Client: The target is the SprT-like domain-containing protein from Prevotellaceae: MTAQTLREWFTTFNAQYFGNTLPEPHFVVNHAKRTLGQFSCHKVRRGLLPGRWKTTGYTIKVSEFYHTSDHDRQSVLLHEMIHFYIAYTQTRDTSAHGKVFRQWMQRLNADGWNITITSRNAMLATVPTTDKQQYLLLAIRLSNGKCYLSVVNPAYRHHLEQMIHNHCQADEFHWLRTNDSRYAGWSAVRTLRGKHITQDEWERLMSETVIL

The starting minibinder is: QNPDEEEVFLIVLHDGRIVRLRLIIRREERGRDFFHLVRDDRGDPVLVEVYRDDRGRRRYDFRFFPKGQ

Predicted complex (target, then binder):
Amino acid sequence: MTAQTLREWFTTFNAQYFGNTLPEPHFVVNHAKRTLGQFSCHKVRRGLLPGRWKTTGYTIKVSEFYHTSDHDRQSVLLHEMIHFYIAYTQTRDTSAHGKVFRQWMQRLNADGWNITITSRNAMLATVPTTDKQQYLLLAIRLSNGKCYLSVVNPAYRHHLEQMIHNHCQADEFHWLRTNDSRYAGWSAVRTLRGKHITQDEWERLMSETVIL
Amino acid sequence: QNPDEEEVFLIVLHDGRIVRLRLIIRREERGRDFFHLVRDDRGDPVLVEVYRDDRGRRRYDFRFFPKGQ
């Protein structure tokens, strides 16, 4: 699923259910585990006078972490479009999933959608099987015995290996592949650099990752 | 935000050679020991290890490589 897919669905639903009232938002497809989707916007101050705030940055995010049907993903998109509609039209509601939201939800679900306001963990408990490794790691042991780890931009793998051979006093190094999400916050490097890890961490890496 | 730090070194080797280099420290590296292969102002490689001593002070080990091997 891509942002283009979300855009196409949005355009259809905007016409069909919301009278073409919604401007096109920014679309994000992510792999969030704890939420199926999100609507957001923010306020931008225009000038110094009170009441000059403008709402902008309309964004809809949909997670593909779980393997669900297109129909279920469309239901998540519709859920976020209800939030977008309420915010854009400045409609007052009793809460985020209040009376107005629920009226929209009931109307759309009568048309066959599966829009919900509860965590349906049993329906979503199927963890998607990721078909590919996400992170390329470089583990290096320097001649002083210290161990280092980096996440590497795959396009630079061969260049960095040459740099190791030519300019690094390494006793050993390994290229590793993993889909472990702990590495999501690591910057993918294009130069030889790495963060220290302990010998115990090194041993766990060799047992837990795919050695290439 | 200013996520990166910059440190500039002057290193005088025993044989009288002078090495000048810049080390860019990324935000994610600031609280950790790390290494970085950099180039000095003449383009020669220098391996830099950054660590903290027992008083928490940042320390540096430099490794230099022969030219024309």
């Amino acid at each position: 699923m891509t942002a283009q897919t979300l855009r196409e669905w949005f355009t259809t639903f905007n016409a069909q259910y919301f009278g073409n009232t919604l401007p096109e938002p920014h679309f994000v497809v992510n792999h969030a585990k704890r939420t199926l989707g999100q609507f957001s916007c923010h306020k931008v101050r225009r000038g110094l006078l009170p009441g000059r705030w403008k709402t902008t940055g309309y964004t809809i995010k949909v997670s593909e972490f779980y393997h669900t049907s297109d129909h279920d993903r469309q239901s998540v998109l519709l859920h976020e479009m209800i939030h977008f509609y309420i915010a854009y039209t400045q409609t007052r509601d009793t809460s985020a999933h209040g009376k107005v939201f629920r009226q929209w939800m009931q109307r759309l679900n009568a048309d066959g959608w599966n829009i919900t306001i509860t965590s349906r963990n049993a329906m979503l408990a199927t963890v998607p099987t990721t078909d590919k490794q996400q992170y390329l790691l470089l583990a290096i042991r320097l001649s002083n015995g210290k161990c280092y780890l980096s996440v590497v931009n795959p396009a630079y793998r061969h260049h960095l290996e040459q740099m190791i051979h030519n300019h690094c006093q390494a006793d050993e190094f390994h290229w590793l592949r993993t889909n472990d999400s702990r590495y999501a916050g690591w910057s993918a490097v294009r130069t030889l650099r790495g963060k220290h890890i302990t010998q115990d961490e090194w041993e766990r890496l060799m047992s837990e990752t795919v050695i290439l | 935000q200013n996520p990166d730090e910059e440190e500039v070194f002057l290193i005088v080797l025993h044989d009288g050679r002078i090495v000048r280099l810049r080390l860019i420290i990324r935000r994610e590296e600031r609280g950790r020991d790390f290494f970085h292969l950099v180039r000095d102002d003449r383009g020669d490689p220098v391996l830099v290890e950054v660590y903290r001593d027992d008083r928490g002070r940042r320390r540096y080990d430099f490794r230099f490589f022969p030219k024309g091997q």

Consultant: All structures and binding changes here are computed predictions, unconfirmed by measurement.

Client: Binder loop residue E28 hydrogen-bonds to target S187 and forms a salt bridge with target K195. Is binding preserved, improved or reduced following E28->L?

Consultant: Reduced, by prediction. The variant cannot be placed reliably on the target, so its contacts are unknown. A leucine side chain offers neither charge nor hydrogen bonds, which probably matters beside serine and lysine. The starting design remains the current lead.

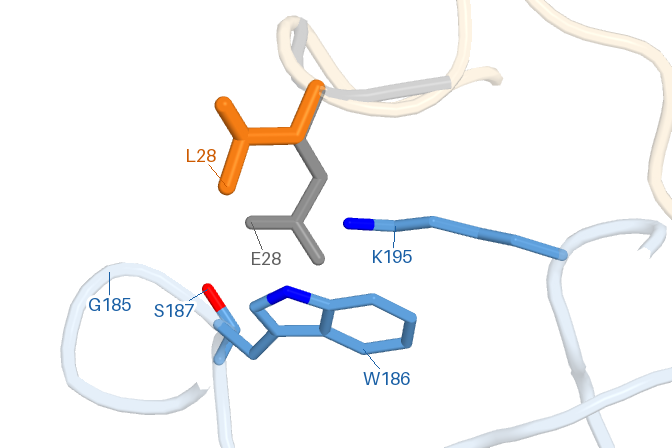
E28->L is overlaid on the earlier pose near target S187 and K195, with the old side chain gray, the new one orange and target residues blue. The close-ups each come from a single predicted structure, whose polar contacts are dashed; only those that persist from model to model count as bonds in the text.

Client: In the binder's third strand, L37 rests against target M163, H167 and L192, pairing backbones with L192. What's the likely effect of L37->M?

Consultant: Likely no real change, so it isn't kept. Methionine retains those contacts and reaches target C168, while a shifted pose brings binder E5 and E6 to target R46 and R45, respectively. This patch seems to accept either sizeable hydrophobic side chain.

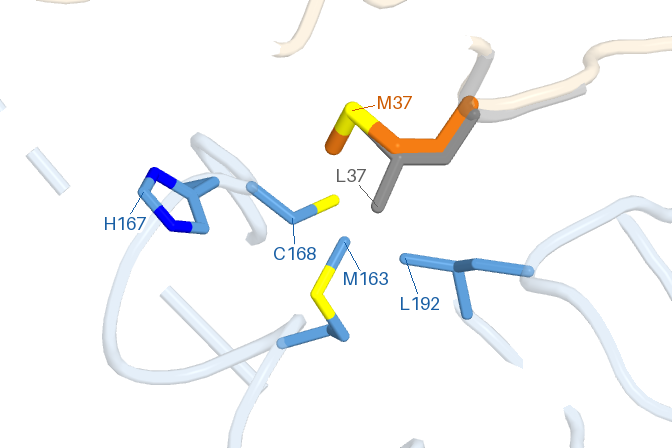
L37->M is shown near target M163, H167, C168 and L192, with the old binder overlaid on the new pose.

Client: Binder F34 grazes target Y148 and G194 through H196. Binder H36 hydrogen-bonds to target T191 and R193, and binder R63 to target S143 and Q169. Verdict on F34->L + H36->Y + R63->N?

Consultant: Predicted to be severely detrimental, so the current lead stands. No trustworthy pose emerges. Disrupting those hydrogen bonds may contribute, but the blame can't be assigned to any one swap.

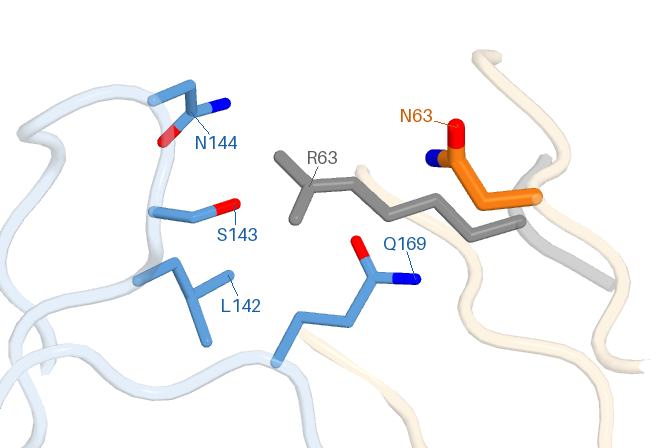
R63->N is overlaid on the earlier pose near target L142, S143, N144 and Q169.

Client: R39, in the binder's third strand, only brushes target M163 and H167. Does R39->K improve complementarity?

Consultant: No, modelled binding is about the same, and arginine stays. Lysine makes no lasting target contact, and there was probably little to lose.

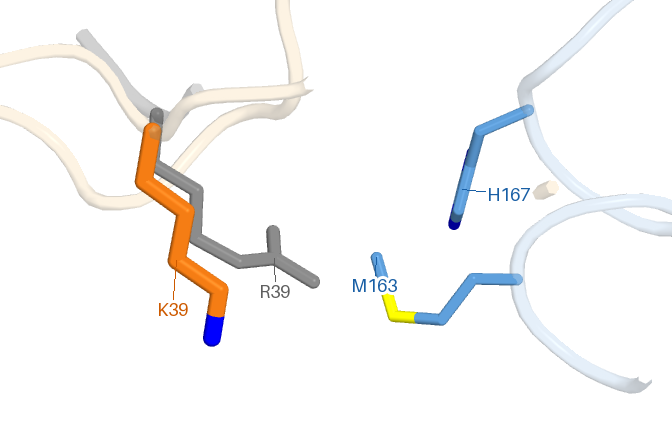
R39->K is shown beside target M163 and H167.

Client: L13, in the binder's first strand, has no consistent contact with the target. Up, down or flat for L13->E?

Consultant: Up, in the prediction, making this the current lead. Glutamate doesn't engage the target either. Elsewhere, binder R26, E29 and F65 gain contact with target S187, K195 and C168, respectively, while binder H36 loses its hydrogen bond to target T191. The contacts don't reveal how the swap helps.

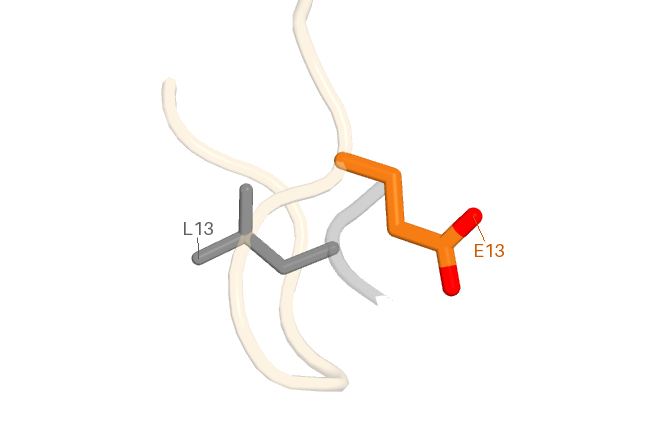
L13->E is shown with no target residue close enough to draw.

Client: Binder D33 pairs backbones with target H196, and binder F34 makes only glancing contact. Binder F35 nestles among target I140, Y148, L192, R193 and G194, pairing backbones with G194. Is binding preserved, improved or reduced following D33->E + F34->P + F35->A?

Consultant: Predicted binding is greatly reduced, and the variant is dropped. The binder sits differently, with none of these positions holding onto the target. Alanine removes the aromatic ring, and proline, lacking a backbone NH, tends to distort strands. Either could undo the pairing, though the swaps aren't separated.

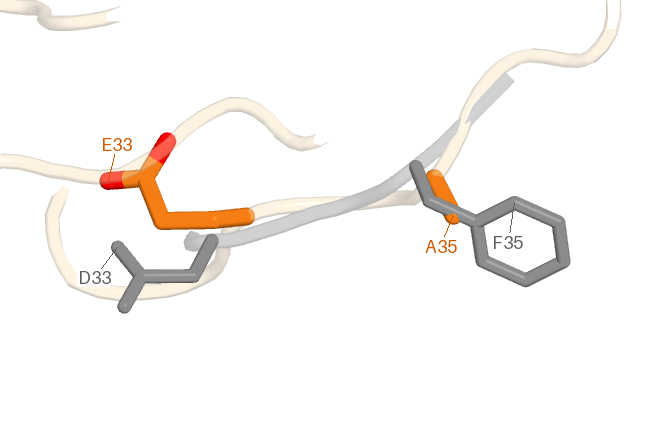
F35->A and D33->E are shown with the old binder overlaid on the new pose and no target residue close enough to draw.

Client: Q1, at the binder's tip, has no regular partner on the target. What's the likely effect of Q1->E?

Consultant: Likely no real change, so it isn't adopted. Glutamate finds no partner either, presumably leaving its charge too remote to matter.

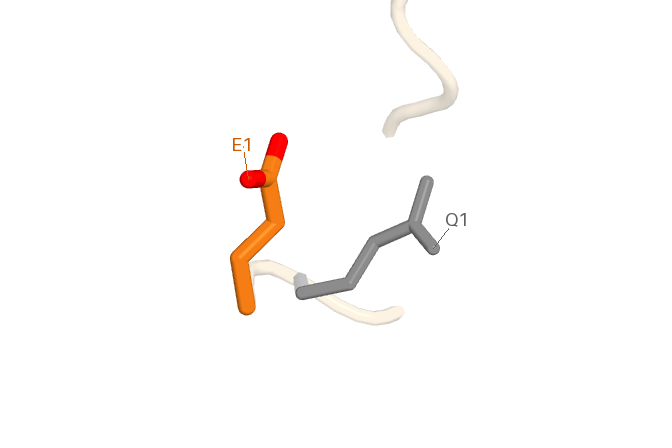
Q1->E is shown with no target residue near enough to include.

Client: In the current lead, binder E28 touches target W186 and bonds with S187 and K195. Binder F35 occupies the patch around target Y148, and binder H36 hydrogen-bonds to target R193. Verdict on E28->W + F35->Y + H36->E?

Consultant: Detrimental, as computed, so none is kept. The pose shifts, though tyrosine preserves phenylalanine's contacts. Tryptophan touches target S187 and bonds to K195 through its backbone, but the salt bridge and S187 hydrogen bonds disappear. Binder E36 touches target R193 without the hydrogen bond. These polar losses are a plausible cause, consistent with E28->L.

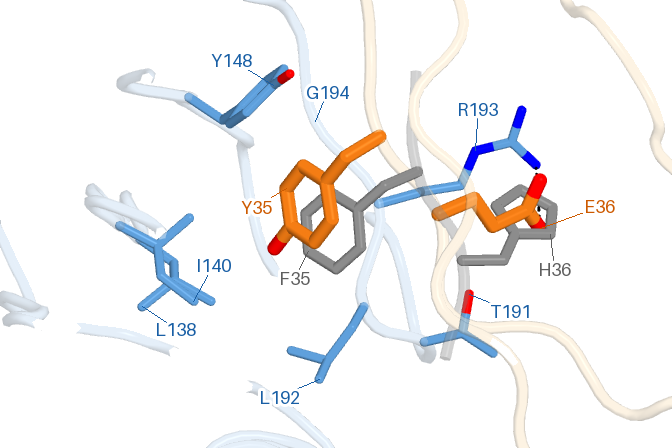
F35->Y and H36->E are shown near target I140, Y148, L192, R193 and G194.

Client: E49, in the binder's fourth strand, lies against target L142 and Y148 and hydrogen-bonds to N144 and Y148. Does E49->L improve complementarity?

Consultant: No, predicted binding worsens, so glutamate stays. Leucine only skims those residues. Binder D33 gains a salt bridge to target K146, but binder E28 loses its bridge to target K195. Despite the hydrophobic neighbours, this site appears to need hydrogen bonding.

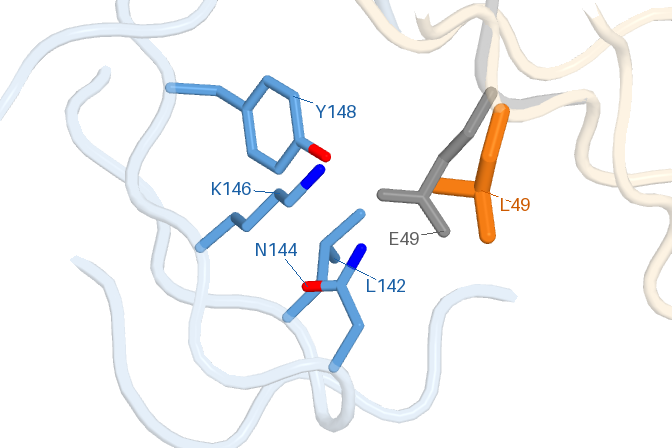
E49->L is shown among target L142, N144, K146 and Y148.

Client: Take that same glutamate, bonded to target N144 and Y148. Up, down or flat for E49->N?

Consultant: Down, by prediction, and the current lead holds. Asparagine keeps only the hydrogen bond to target Y148. New salt bridges form elsewhere, but binder E28 again loses its own. Polarity alone seems insufficient, so glutamate's reach, charge or both probably matter.

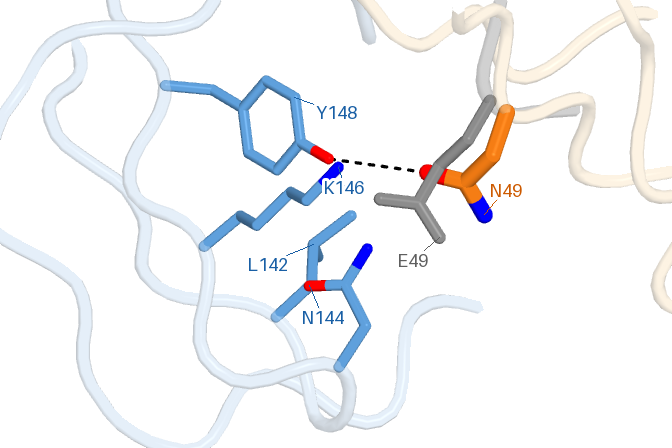
E49->N is shown among target L142, N144, K146 and Y148.

Client: R26, in the binder's second strand, touches target S187 and sits near target R193. Is binding preserved, improved or reduced following R26->W?

Consultant: Improved, as modelled, and this becomes the current lead. Tryptophan lies across target S187, V189 and R193. It probably relieves repulsion between the arginines while offering a broad ring, a good partner for both valine and a positive side chain.

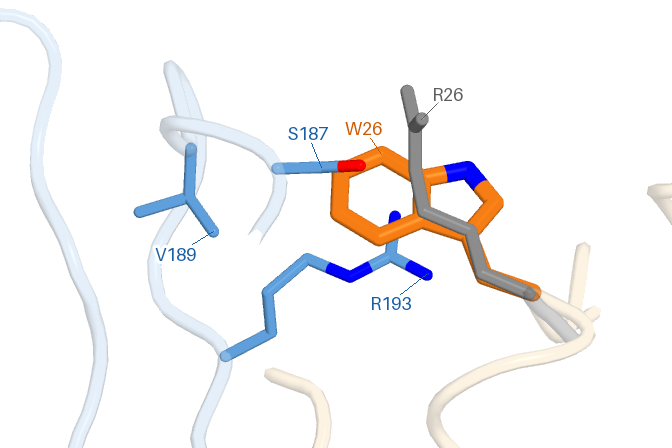
R26->W is shown beside target S187, V189 and R193.

Client: Binder F35 sits by target Y148, binder L37 meets target M163, H167 and L192, and binder F65 covers target H167 through Q169. What's the likely effect of F35->W + L37->T + F65->Y?

Consultant: Likely a loss in binding, so the variant is set aside. In a shifted pose, tryptophan additionally reaches target C168, and tyrosine hydrogen-bonds to the target backbone at H167 and Q169. Threonine keeps the backbone pairing but loses leucine's packing. That loss may outweigh the additions, though the larger rings could also contribute.

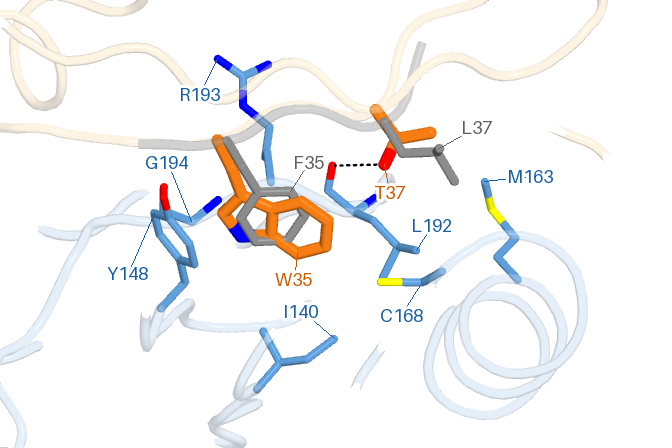
F35->W and L37->T are shown near target I140, Y148, M163, C168 and L192.

Client: Binder R32 lies against target K195 and hydrogen-bonds to the backbone of target H196. Binder H36 bonds to target R193, and binder P45 touches target H167. Verdict on R32->Q + H36->L + P45->A?

Consultant: Predicted to be beneficial, and all three enter the current lead. Glutamine, leucine and alanine still touch target K195, R193 and H167, respectively, though those hydrogen bonds are gone. Removing a positive charge beside lysine may help, as may replacing a strand proline, but no swap earns individual credit.

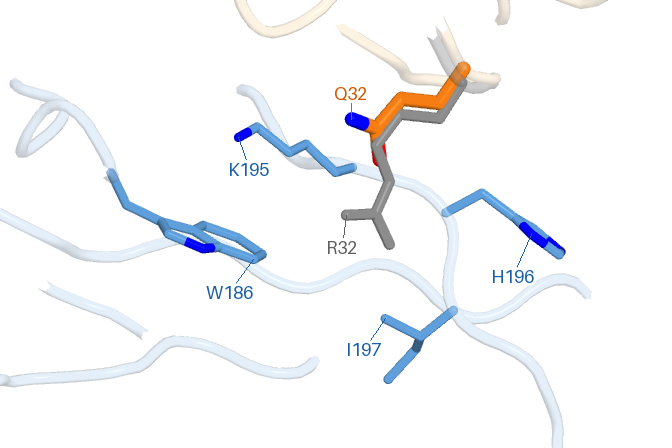
R32->Q is shown near target W186, K195, H196 and I197.

Client: Binder W26 spans target S187, V189 and R193. In this new setting, does W26->R improve complementarity?

Consultant: No, computed binding worsens, so tryptophan stays. Arginine touches only target R193, putting like charges together again, and binder E28 loses its salt bridge to target K195. The reversal supports a preference for the uncharged ring.

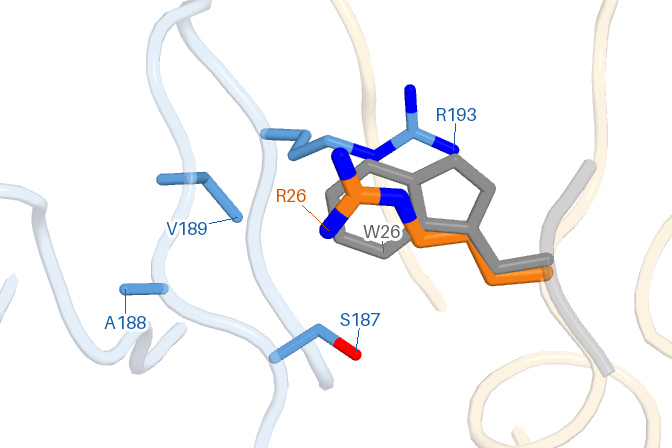
W26->R is shown beside target S187, A188, V189 and R193.

Client: Binder L36 touches target R193, binder L37 meets target M163, H167 and L192, and binder R39 grazes that same patch. Up, down or flat for L36->I + L37->A + R39->H?

Consultant: Predicted down, leaving the current lead in place. Isoleucine still touches target R193, while histidine has no stable contact. Alanine holds onto target L192 but no longer reaches M163 or H167. As with threonine, shortening binder position 37 is a likely cause, though neither variant isolates it.

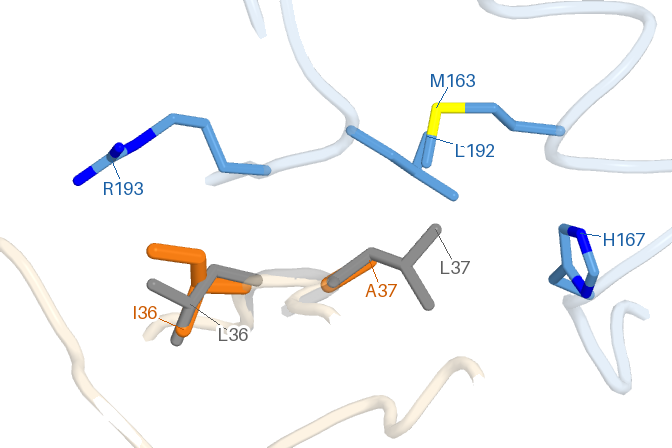
L37->A and L36->I are shown near target M163, H167, L192 and R193.

Client: Which design is best overall?

Consultant: The one carrying L13->E + R26->W + R32->Q + H36->L + P45->A. It is predicted to bind far better than the start, with a confidently modelled interface: QNPDEEEVFLIVEHDGRIVRLRLIIWREERGQDFFLLVRDDRGDAVLVEVYRDDRGRRRYDFRFFPKGQ

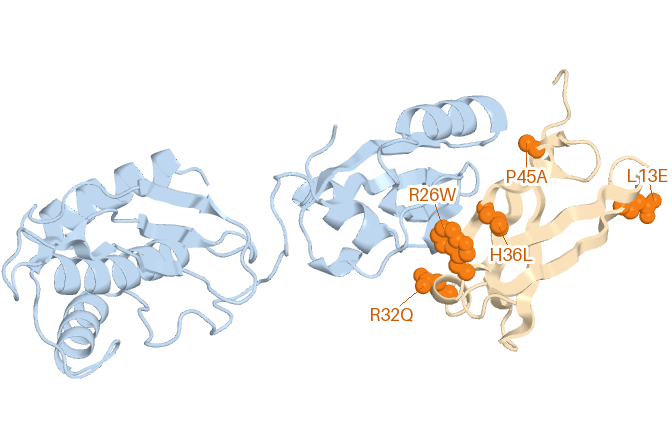
The final complex shows the target in pale blue and the binder in pale orange, with side chains changed from the start as orange spheres.

Client: So what does this target want from a binder?

Consultant: The predictions favor backbone pairing from binder positions 33, 35 and 37 to target H196, G194 and L192. Along that stretch, they favor an aromatic such as phenylalanine at 35, facing target Y148, and leucine or methionine at 37, reaching target M163 and H167.

Around this core, they favor binder glutamates at 28, for target S187 and K195, and at 49, for target N144 and Y148, plus tryptophan at 26 against target V189 and R193. Binder E13 is favored for unclear reasons, and Q32, L36 and A45 only as a group.

They argue against arginine at binder position 26, beside target R193, and against giving up binder E28 or E49. More tentatively, since those swaps come in combinations, they discourage proline at binder position 34 and small side chains at 35 or 37.